# Changing a minibinder against a DUF3368 protein, mutant by mutant

The target is a DUF3368 domain-containing protein from Methanosarcinales.

Target sequence: MSGVVSNAGPLIALGKLNLLHLLEKLYHNVYISKTVYEEVIVNGIRFGCIDAFRARLLIGGIIIVKEATPVMASIFDVRIDEGEIETIELAIRIDADLVLIDDWHARIEARNQGLAVKGTLGVLHSAYKSDLINFKEFEDALREIAYRDDIWISEDLCTKVLDAASASRDSSTG

Starting minibinder: MTVEEAKKELEKNPKMMQRYKAIKEKNPGASPETLFQFLALDVELDGDGKLSESTRRGIRAARIYIASQ

Co-folded model of the target and the binder:
């Protein structure tokens, strides 16, 4: 695996859930742009966010900050922000195996560039399928995301993922 | 890409059209954006996150087609 690049959303969400260690178990390490570092860790610490403090502990080990190279704005949907553009640019530059993004417009753009894409729900699903968390832990995480108003992932998507995983369990157990 | 072009592209991907129809049947009243997000997530979870060019074109086409409904 050449590397995994993450945008802010998955780091914030996994940090709030206290599940950042799944990134090491699934991917060994994760790269972030300097803009993502500033948003998640520097700004988050200023506002006392627990996810920022949790993520900060992983800087230099599991989470590696990389400088993004300025690139022509040719990959644009005007609905994605500068941090998302930098995340996608970094992923292209290092030929990343996977990019972690929650914003739907940015996911579409990353896919248009040929990148493999997962969001926070995809990370949790991968952890469940890899037996890094059991079904109860997976279910609890998805329900917590759906309940919280500070993780911007829709309840509908959480329910969809949980229903799909439950249906798979039911057909295998009979 | 026009709605007509999107429909033609989706006709080349009957699995994707079948997934959309199943999602729509299970979710009466869901917005086009929600239906598209469910479809895209289904495709994402079905593999390792890397998509063929044909599948990527299908997702783009689905976004346009579903939004037109």
């Amino acid at each position: 695996m050449s590397g995994v690049v993450s945008n802010a959303g998955p780091l914030i969400a996994l940090g709030k859930l206290n599940l950042l260690h799944l990134l090491e178990k699934l991917y060994h390490n994760v790269y972030i742009s300097k803009t993502v570092y500033e948003e998640v860790i520097v700004n988050g610490i200023r506002f006392g966010c627990i996810d920022a403090f949790r993520a900060r502990l992983l800087i230099g080990g599991i989470i590696i900050v990389k400088e993004a190279t300025p690139v022509m704005a040719s990959i644009f949907d005007v609905r994605i922000d500068e941090g998302e553009i930098e995340t996608i640019e970094l992923a292209i530059r290092i030929d990343a195996d996977l990019v972690l993004i929650d914003d739907w417009h940015a996911r579409i753009e990353a896919r248009n560039q040929g990148l493999a894409v997962k969001g926070t729900l995809g990370v949790l699903h991968s952890a469940y399928k890899s037996d890094l968390i059991n079904f109860k832990e997976f279910e609890d995480a998805l329900r917590e995301i759906a309940y919280r108003d500070d993780i911007w992932i829709s309840e509908d998507l959480c329910t969809k993922v949980l229903d799909a995983a439950s249906a798979s369990r039911d057909s295998s157990t009979g | 890409m026009t709605v007509e072009e999107a429909k033609k592209e989706l006709e080349k991907n009957p699995k994707m059209m079948q997934r959309y129809k199943a999602i729509k049947e299970k979710n009466p009243g869901a917005s086009p954006e929600t239906l598209f997000q469910f479809l895209a997530l289904d495709v994402e979870l079905d593999g390792d996150g890397k998509l063929s060019e044909s599948t990527r074109r299908g997702i783009r086409a689905a976004r346009i087609y579903i939004a037109s409904q």

Every effect described here is a computed judgment of a predicted interface, so neither structures nor outcomes are measured.

## F36Y/A40D

What do a tyrosine and an aspartate do in the binder's third helix?

Result: Predicted binding is far stronger. The starting design has no reliable docked position, but now Y36 rests against the target's I108, while D40 touches its W104 and forms salt bridges with its R107 and R111. An acid suits those arginines, though either change could contribute. This mutant becomes the current lead.

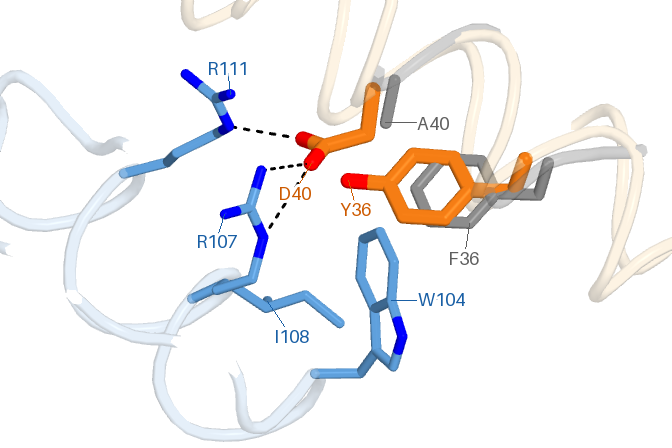
A40D and F36Y beside target W104, R107, I108 and R111, with old side chains gray, new ones orange and target residues blue. Only one of the repeated predictions is pictured each time, with dashes for its possible hydrogen bonds; a bond that most other predictions lack is treated as absent in the text.

## F38T/E44A

What happens with smaller side chains at two other sites on that helix?

Result: The mutant ranks far worse, and the model can no longer place it confidently. In the lead, F38 lies against target D156, L157 and K160. E44 pairs with target R107, leans on K118 and hydrogen-bonds to the backbone of G119 and G122. Lost bulk, lost charge or both could be responsible.

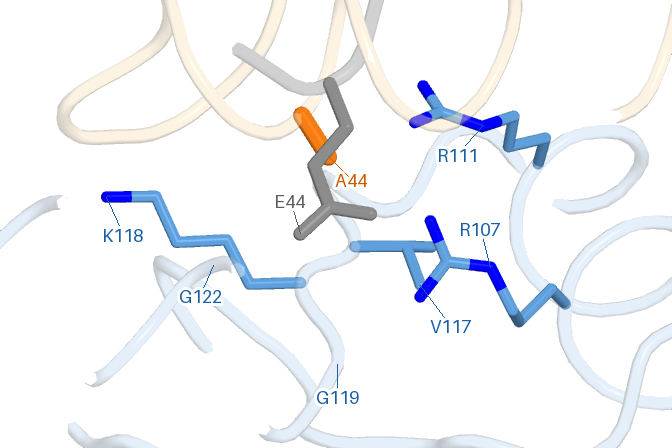
E44A with target R107, R111, V117, K118, G119 and G122.

## I59L/R60Q

How does the fourth helix take a leucine and a glutamine?

Result: Computed binding goes up, and both changes carry forward. L59 sits against target R111 as isoleucine did, and position 60 still only grazes target N112. The visible gains are in the binder's loop: D48 bonds with target K118 and S126, and G49 makes a backbone hydrogen bond with target V117. Meanwhile, binder E44 and K50 lose their links to target G122 and D95, respectively. Removing a positive charge near an arginine-rich surface may help, but neither change is tested alone.

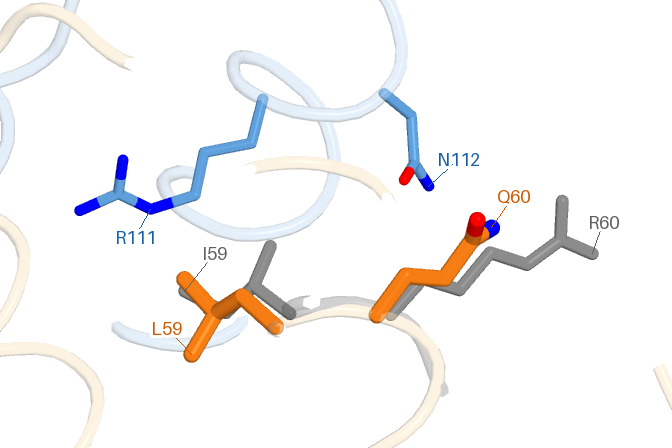
I59L and R60Q near target R111 and N112.

## D48E/R56I

What about a longer acid in the loop and an isoleucine in the fourth helix?

Result: This pair is expected to reduce affinity. D48 reached target K118 and S126, whereas E48 finds no lasting partner, and neighboring G49 lets go of target V117. Position 56 only skims the target with either side chain, and binder Q60 gains a hydrogen bond to target N112. The loop losses are suggestive but do not show which change matters.

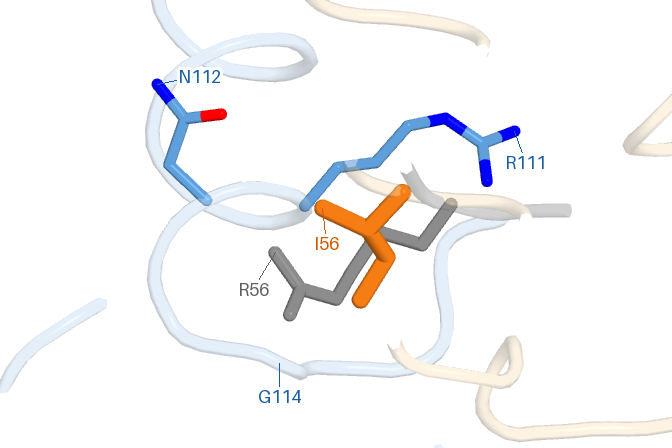
R56I near target R111, N112 and G114.

## Y36F/Q60R

What if two binder positions return to their starting residues?

Result: By the model, the mutant is much less likely to bind. The contacts hardly explain this. F36 actually sits closer against target I108 than Y36 did, R60 brushes N112 as glutamine did, and D48 loses its hydrogen bond to target S126. The missing hydroxyl or the restored positive charge may matter.

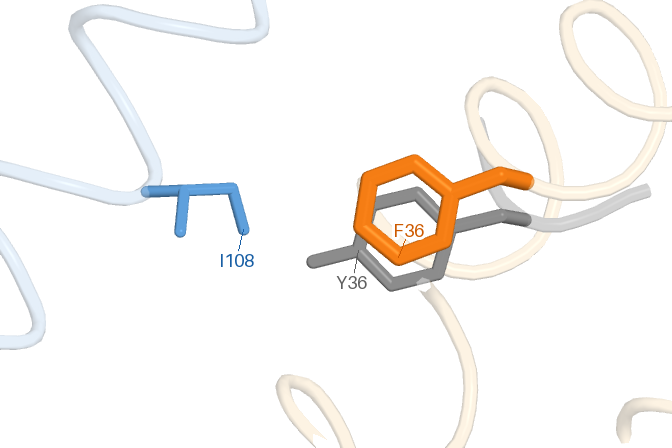
Y36F beside target I108.

## E44N/L51P

How does the binder fare with a neutral amide in the third helix and a proline in the loop?

Result: Predicted binding is far weaker. N44 touches target R111 but gives up the glutamate's hold on R107, K118 and G119. P51 leaves R111 and barely reaches target G114, L115 and A116. The loop trades its hydrogen bonds to target S126 and V117 for links to K118 and D95. Both mutants that remove E44 fare badly, which suggests the acid matters, though each carries a second change.

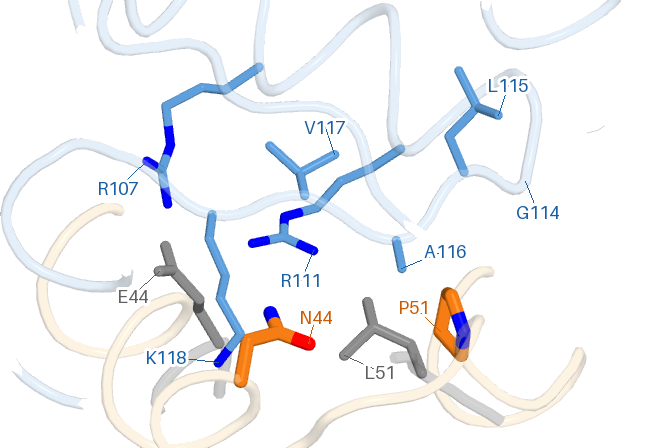
E44N and L51P with target R107, R111 and G114 through K118.

## R56W

What does a tryptophan do at binder position 56?

Result: The ranking is about the same, so R56 stays. The arginine only skimmed target R111 and G114, while W56 lies against R111 and N112 and hydrogen-bonds to both. Elsewhere, binder E33 and Y36 replace D40 against target W104, and D48 loses target S126. More contact here does not translate into a better prediction.

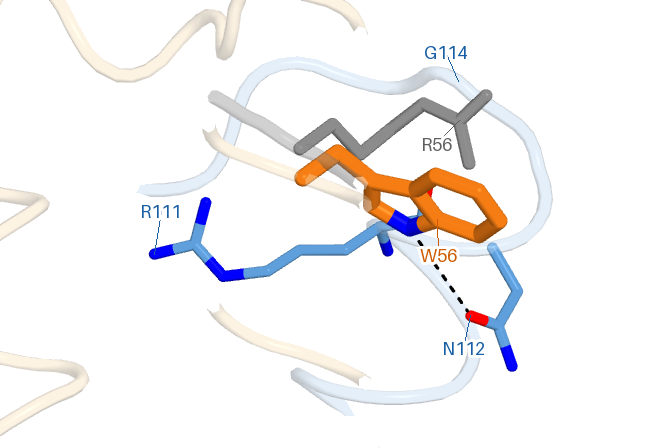
R56W with target R111, N112 and G114.

## Q37Y/G49F

How are aromatic rings received in the third helix and the loop?

Result: Computed binding drops sharply. Y37 meets target W104 just as glutamine did. F49 reaches target Y27, L98 and K118, but the glycine's backbone bond to V117 disappears, as do D48's bonds to K118 and S126. Glycine may permit a loop shape that phenylalanine cannot, although Q37Y could also explain the drop.

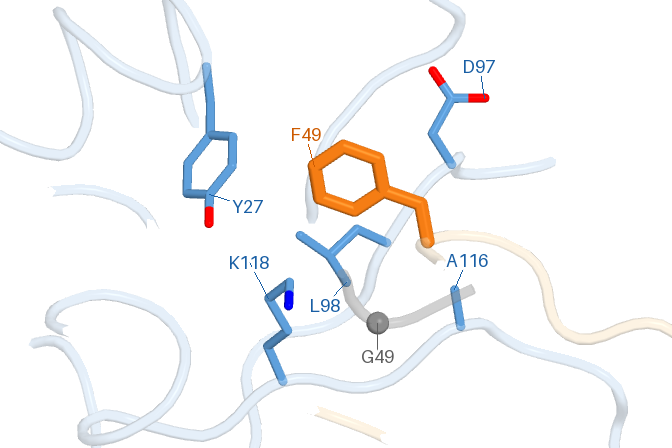
G49F with target Y27, D97, L98, A116 and K118, the old binder overlaid on the new pose.

## Q37L

What happens when binder position 37 alone becomes leucine?

Result: The design ranks far worse. L37 still lies on target W104, and binder E33 and Y36 join it there as D40 withdraws. Farther away, D48 loses target K118 and S126. Leucine might seem a natural partner for tryptophan, but the glutamine's polar tip or shape appears to matter in a way its contacts do not reveal.

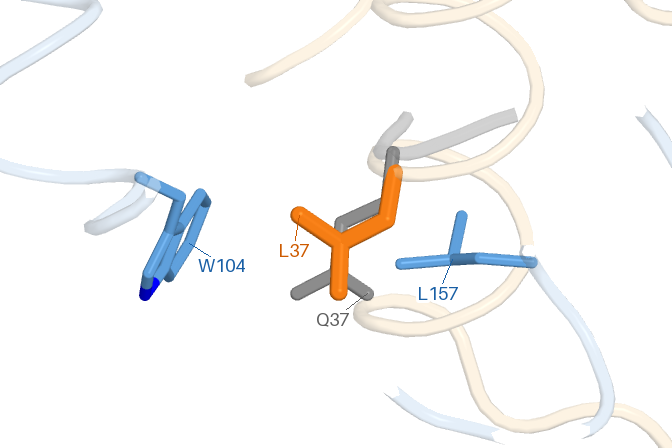
Q37L with target W104 and L157.

## F38L

What does swapping a ring for a branched chain do at binder position 38?

Result: The change is expected to enhance affinity, and it joins the current lead. L38 covers the same target residues as phenylalanine: D156, L157 and K160. Binder T34 now reaches D156, and E33 and Y36 settle on target W104 in place of D40. A smaller hydrophobic group may let the helix seat better. D48's hydrogen bond to target S126 is lost, so that bond looks dispensable.

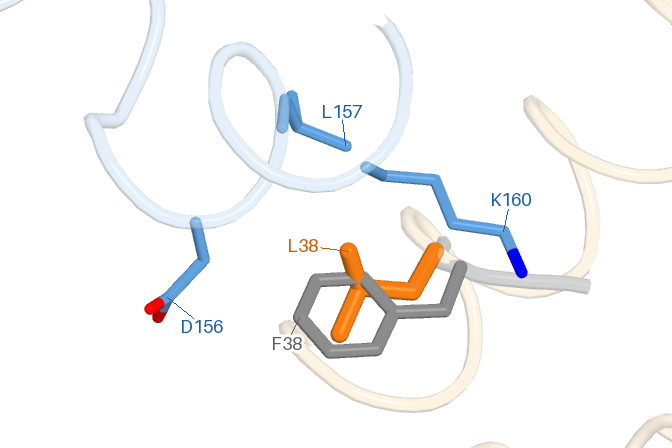
F38L against target D156, L157 and K160.

## D48K/R63I

What follows from reversing a loop charge and putting isoleucine in the fourth helix?

Result: Predicted binding is weaker. K48 loses the salt bridge to target K118, as one would expect for like charges, and G49 releases target V117. I63 keeps the arginine's contact with target I108 and adds W104, while binder Y36 leaves I108 and E33 leaves W104. Either change could account for the decline.

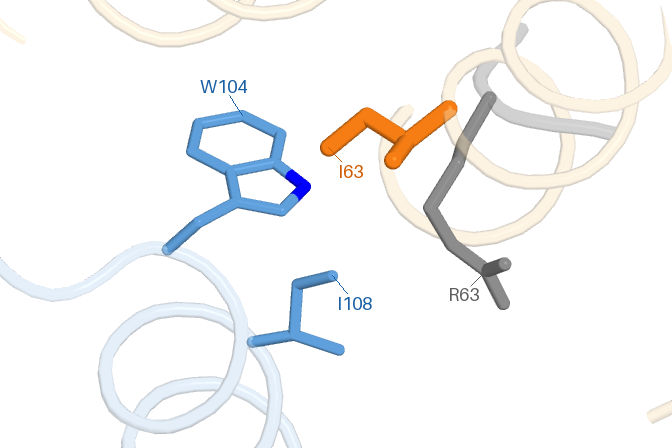
R63I beside target W104 and I108.

## D42Y

How does tyrosine compare with aspartate at position 42 of the binder's third helix?

Result: The model rates binding as much less likely. D42 both touches target K160 and forms a salt bridge with it. Y42 keeps the touch but has no charge to offer. With no other change in this mutant, the lost charge pair is the likeliest cause, though the ring's bulk may also count.

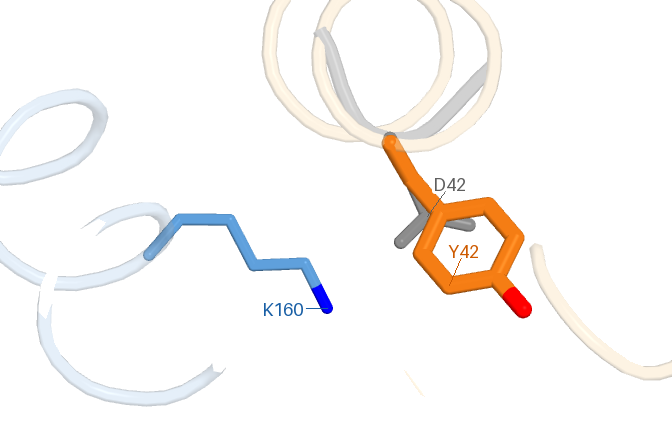
D42Y beside target K160.

## L41M/D46E

What do two conservative swaps in the third helix do?

Result: Computed binding holds about level, and neither is kept. L41 lies against target L157, K160 and V161. M41 keeps L157 and V161 and exchanges K160 for L121, so the patch stays covered by a hydrophobic side chain. Neither acid at binder position 46 has a consistent partner.

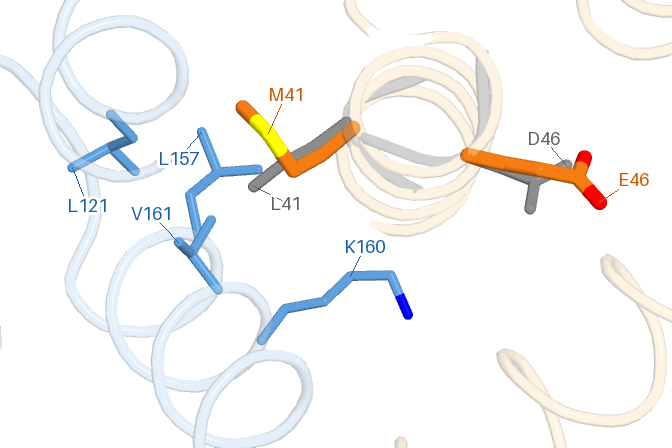
L41M and D46E, with target L121, L157, K160 and V161.

## Y36K/Q37F

What about lysine and phenylalanine side by side in the third helix?

Result: This mutant ranks far below the current lead. Y36 spanned target W104 and I108, but K36 keeps only W104 and brings positive charge toward an already basic helix. F37 extends from W104 to target R107 and L157, while binder D48 loses K118 and L59 loses R111. The result echoes the other replacements of Q37, though Y36K may share the blame.

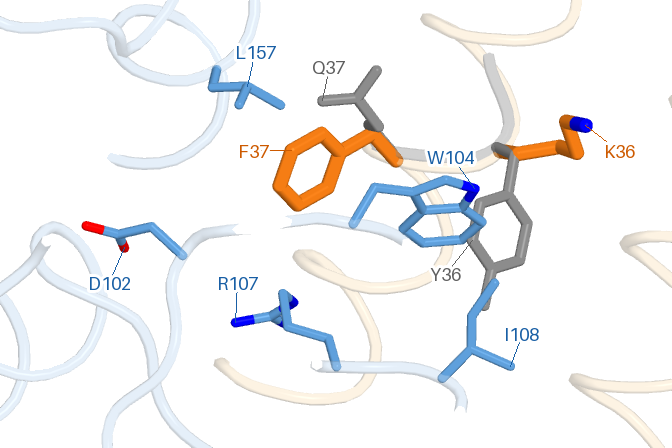
Q37F and Y36K with target D102, W104, R107, I108 and L157.

## L41M

What does methionine at binder position 41 do by itself?

Result: Predicted binding is essentially unchanged, and leucine stays. M41 again gives up target K160 for L121 while holding L157 and V161. This patch seems to accept either hydrophobic side chain, and D46E apparently masked no benefit earlier.

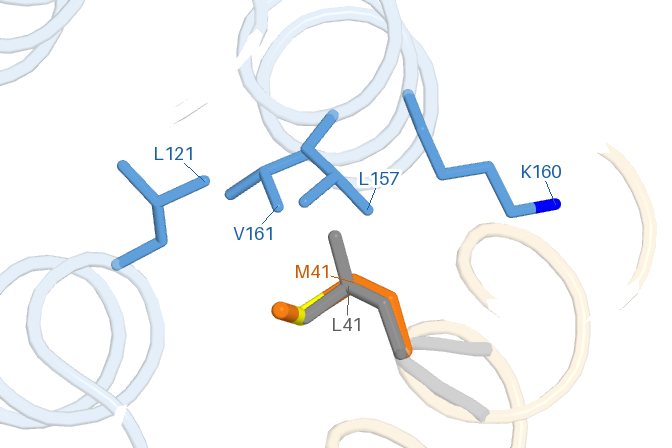
L41M with target L121, L157, K160 and V161.

## D48E

How does the longer loop acid fare alone?

Result: Little effect on affinity is expected, and D48 remains. Yet E48 loses the salt bridge to target K118, and G49 loses its backbone bond to V117. These contacts therefore look optional in the current lead. That casts suspicion on R56I and R63I in the earlier pairs, although the first was tested in an older lead and the second came with a charge reversal.

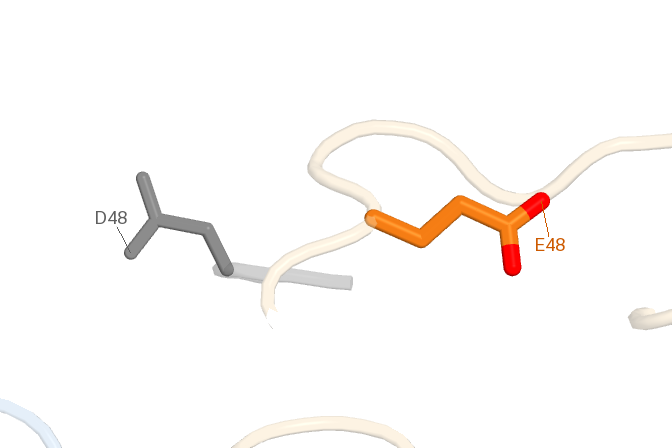
D48E, with the old binder overlaid on the new pose and no target residue near enough to draw.

## E33K/L51V

What do a charge reversal in the third helix and a smaller loop residue do?

Result: The mutant ranks about level and is not adopted. K33 rests on target W104 as glutamate did, suggesting that this contact depends little on charge. V51 barely reaches target R111, but binder R56 moves against it. Binder K26 also gains a salt bridge to target D163, and Q37 shifts from W104 to L157. Gains and losses may cancel.

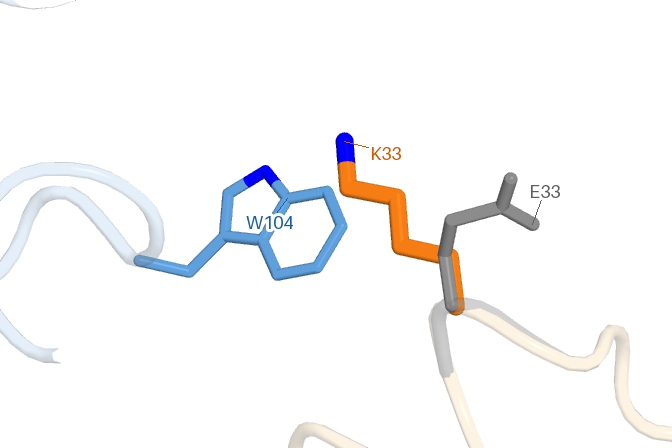
E33K beside target W104.

## What this target wants

The best design overall carries F36Y/F38L/A40D/I59L/R60Q. It ranks far above the start and has a confidently predicted interface.

Final sequence: MTVEEAKKELEKNPKMMQRYKAIKEKNPGASPETLYQLLDLDVELDGDGKLSESTRRGLQAARIYIASQ

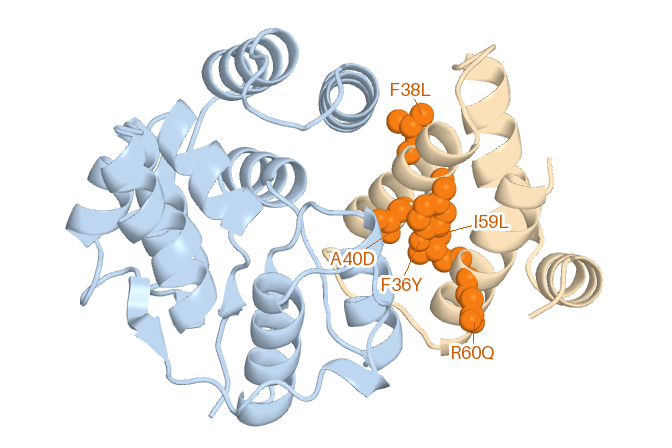
The final complex, with the target pale blue, the binder pale orange and side chains that differ from the start as orange spheres.

The predictions favor a binder whose third helix sets acids against the target's basic residues: D40 at R107 and R111, D42 at K160, and E44 at R107 and the backbone of G119. The evidence is most direct for D42, since the other two were changed only in pairs.

Between the acids, they favor medium-sized hydrophobic side chains. Leucine ranks above phenylalanine at binder position 38, against target L157 and its neighbors, and leucine or methionine serves at 41. Binder L45, never varied, covers target H125 and V161. Around target W104 and I108, the favored binder residues are Y36 and Q37.

The loop and fourth helix add support, with binder L51 and L59 on target R111 and binder R63 on I108. The best-ranked combination has neutral Q60 and flexible G49, though neither is isolated. Binder positions 33, 46, 48 and 56 each tolerate at least one substitute.

The predictions argue against removing the acids at binder positions 42 and 44, replacing Q37 with a hydrophobic or aromatic residue, and putting proline at 51 or a ring at 49, though those loop changes came only in pairs. Extra contacts alone are a poor guide, as W56 and F37 both touch more of the target without improving predicted binding.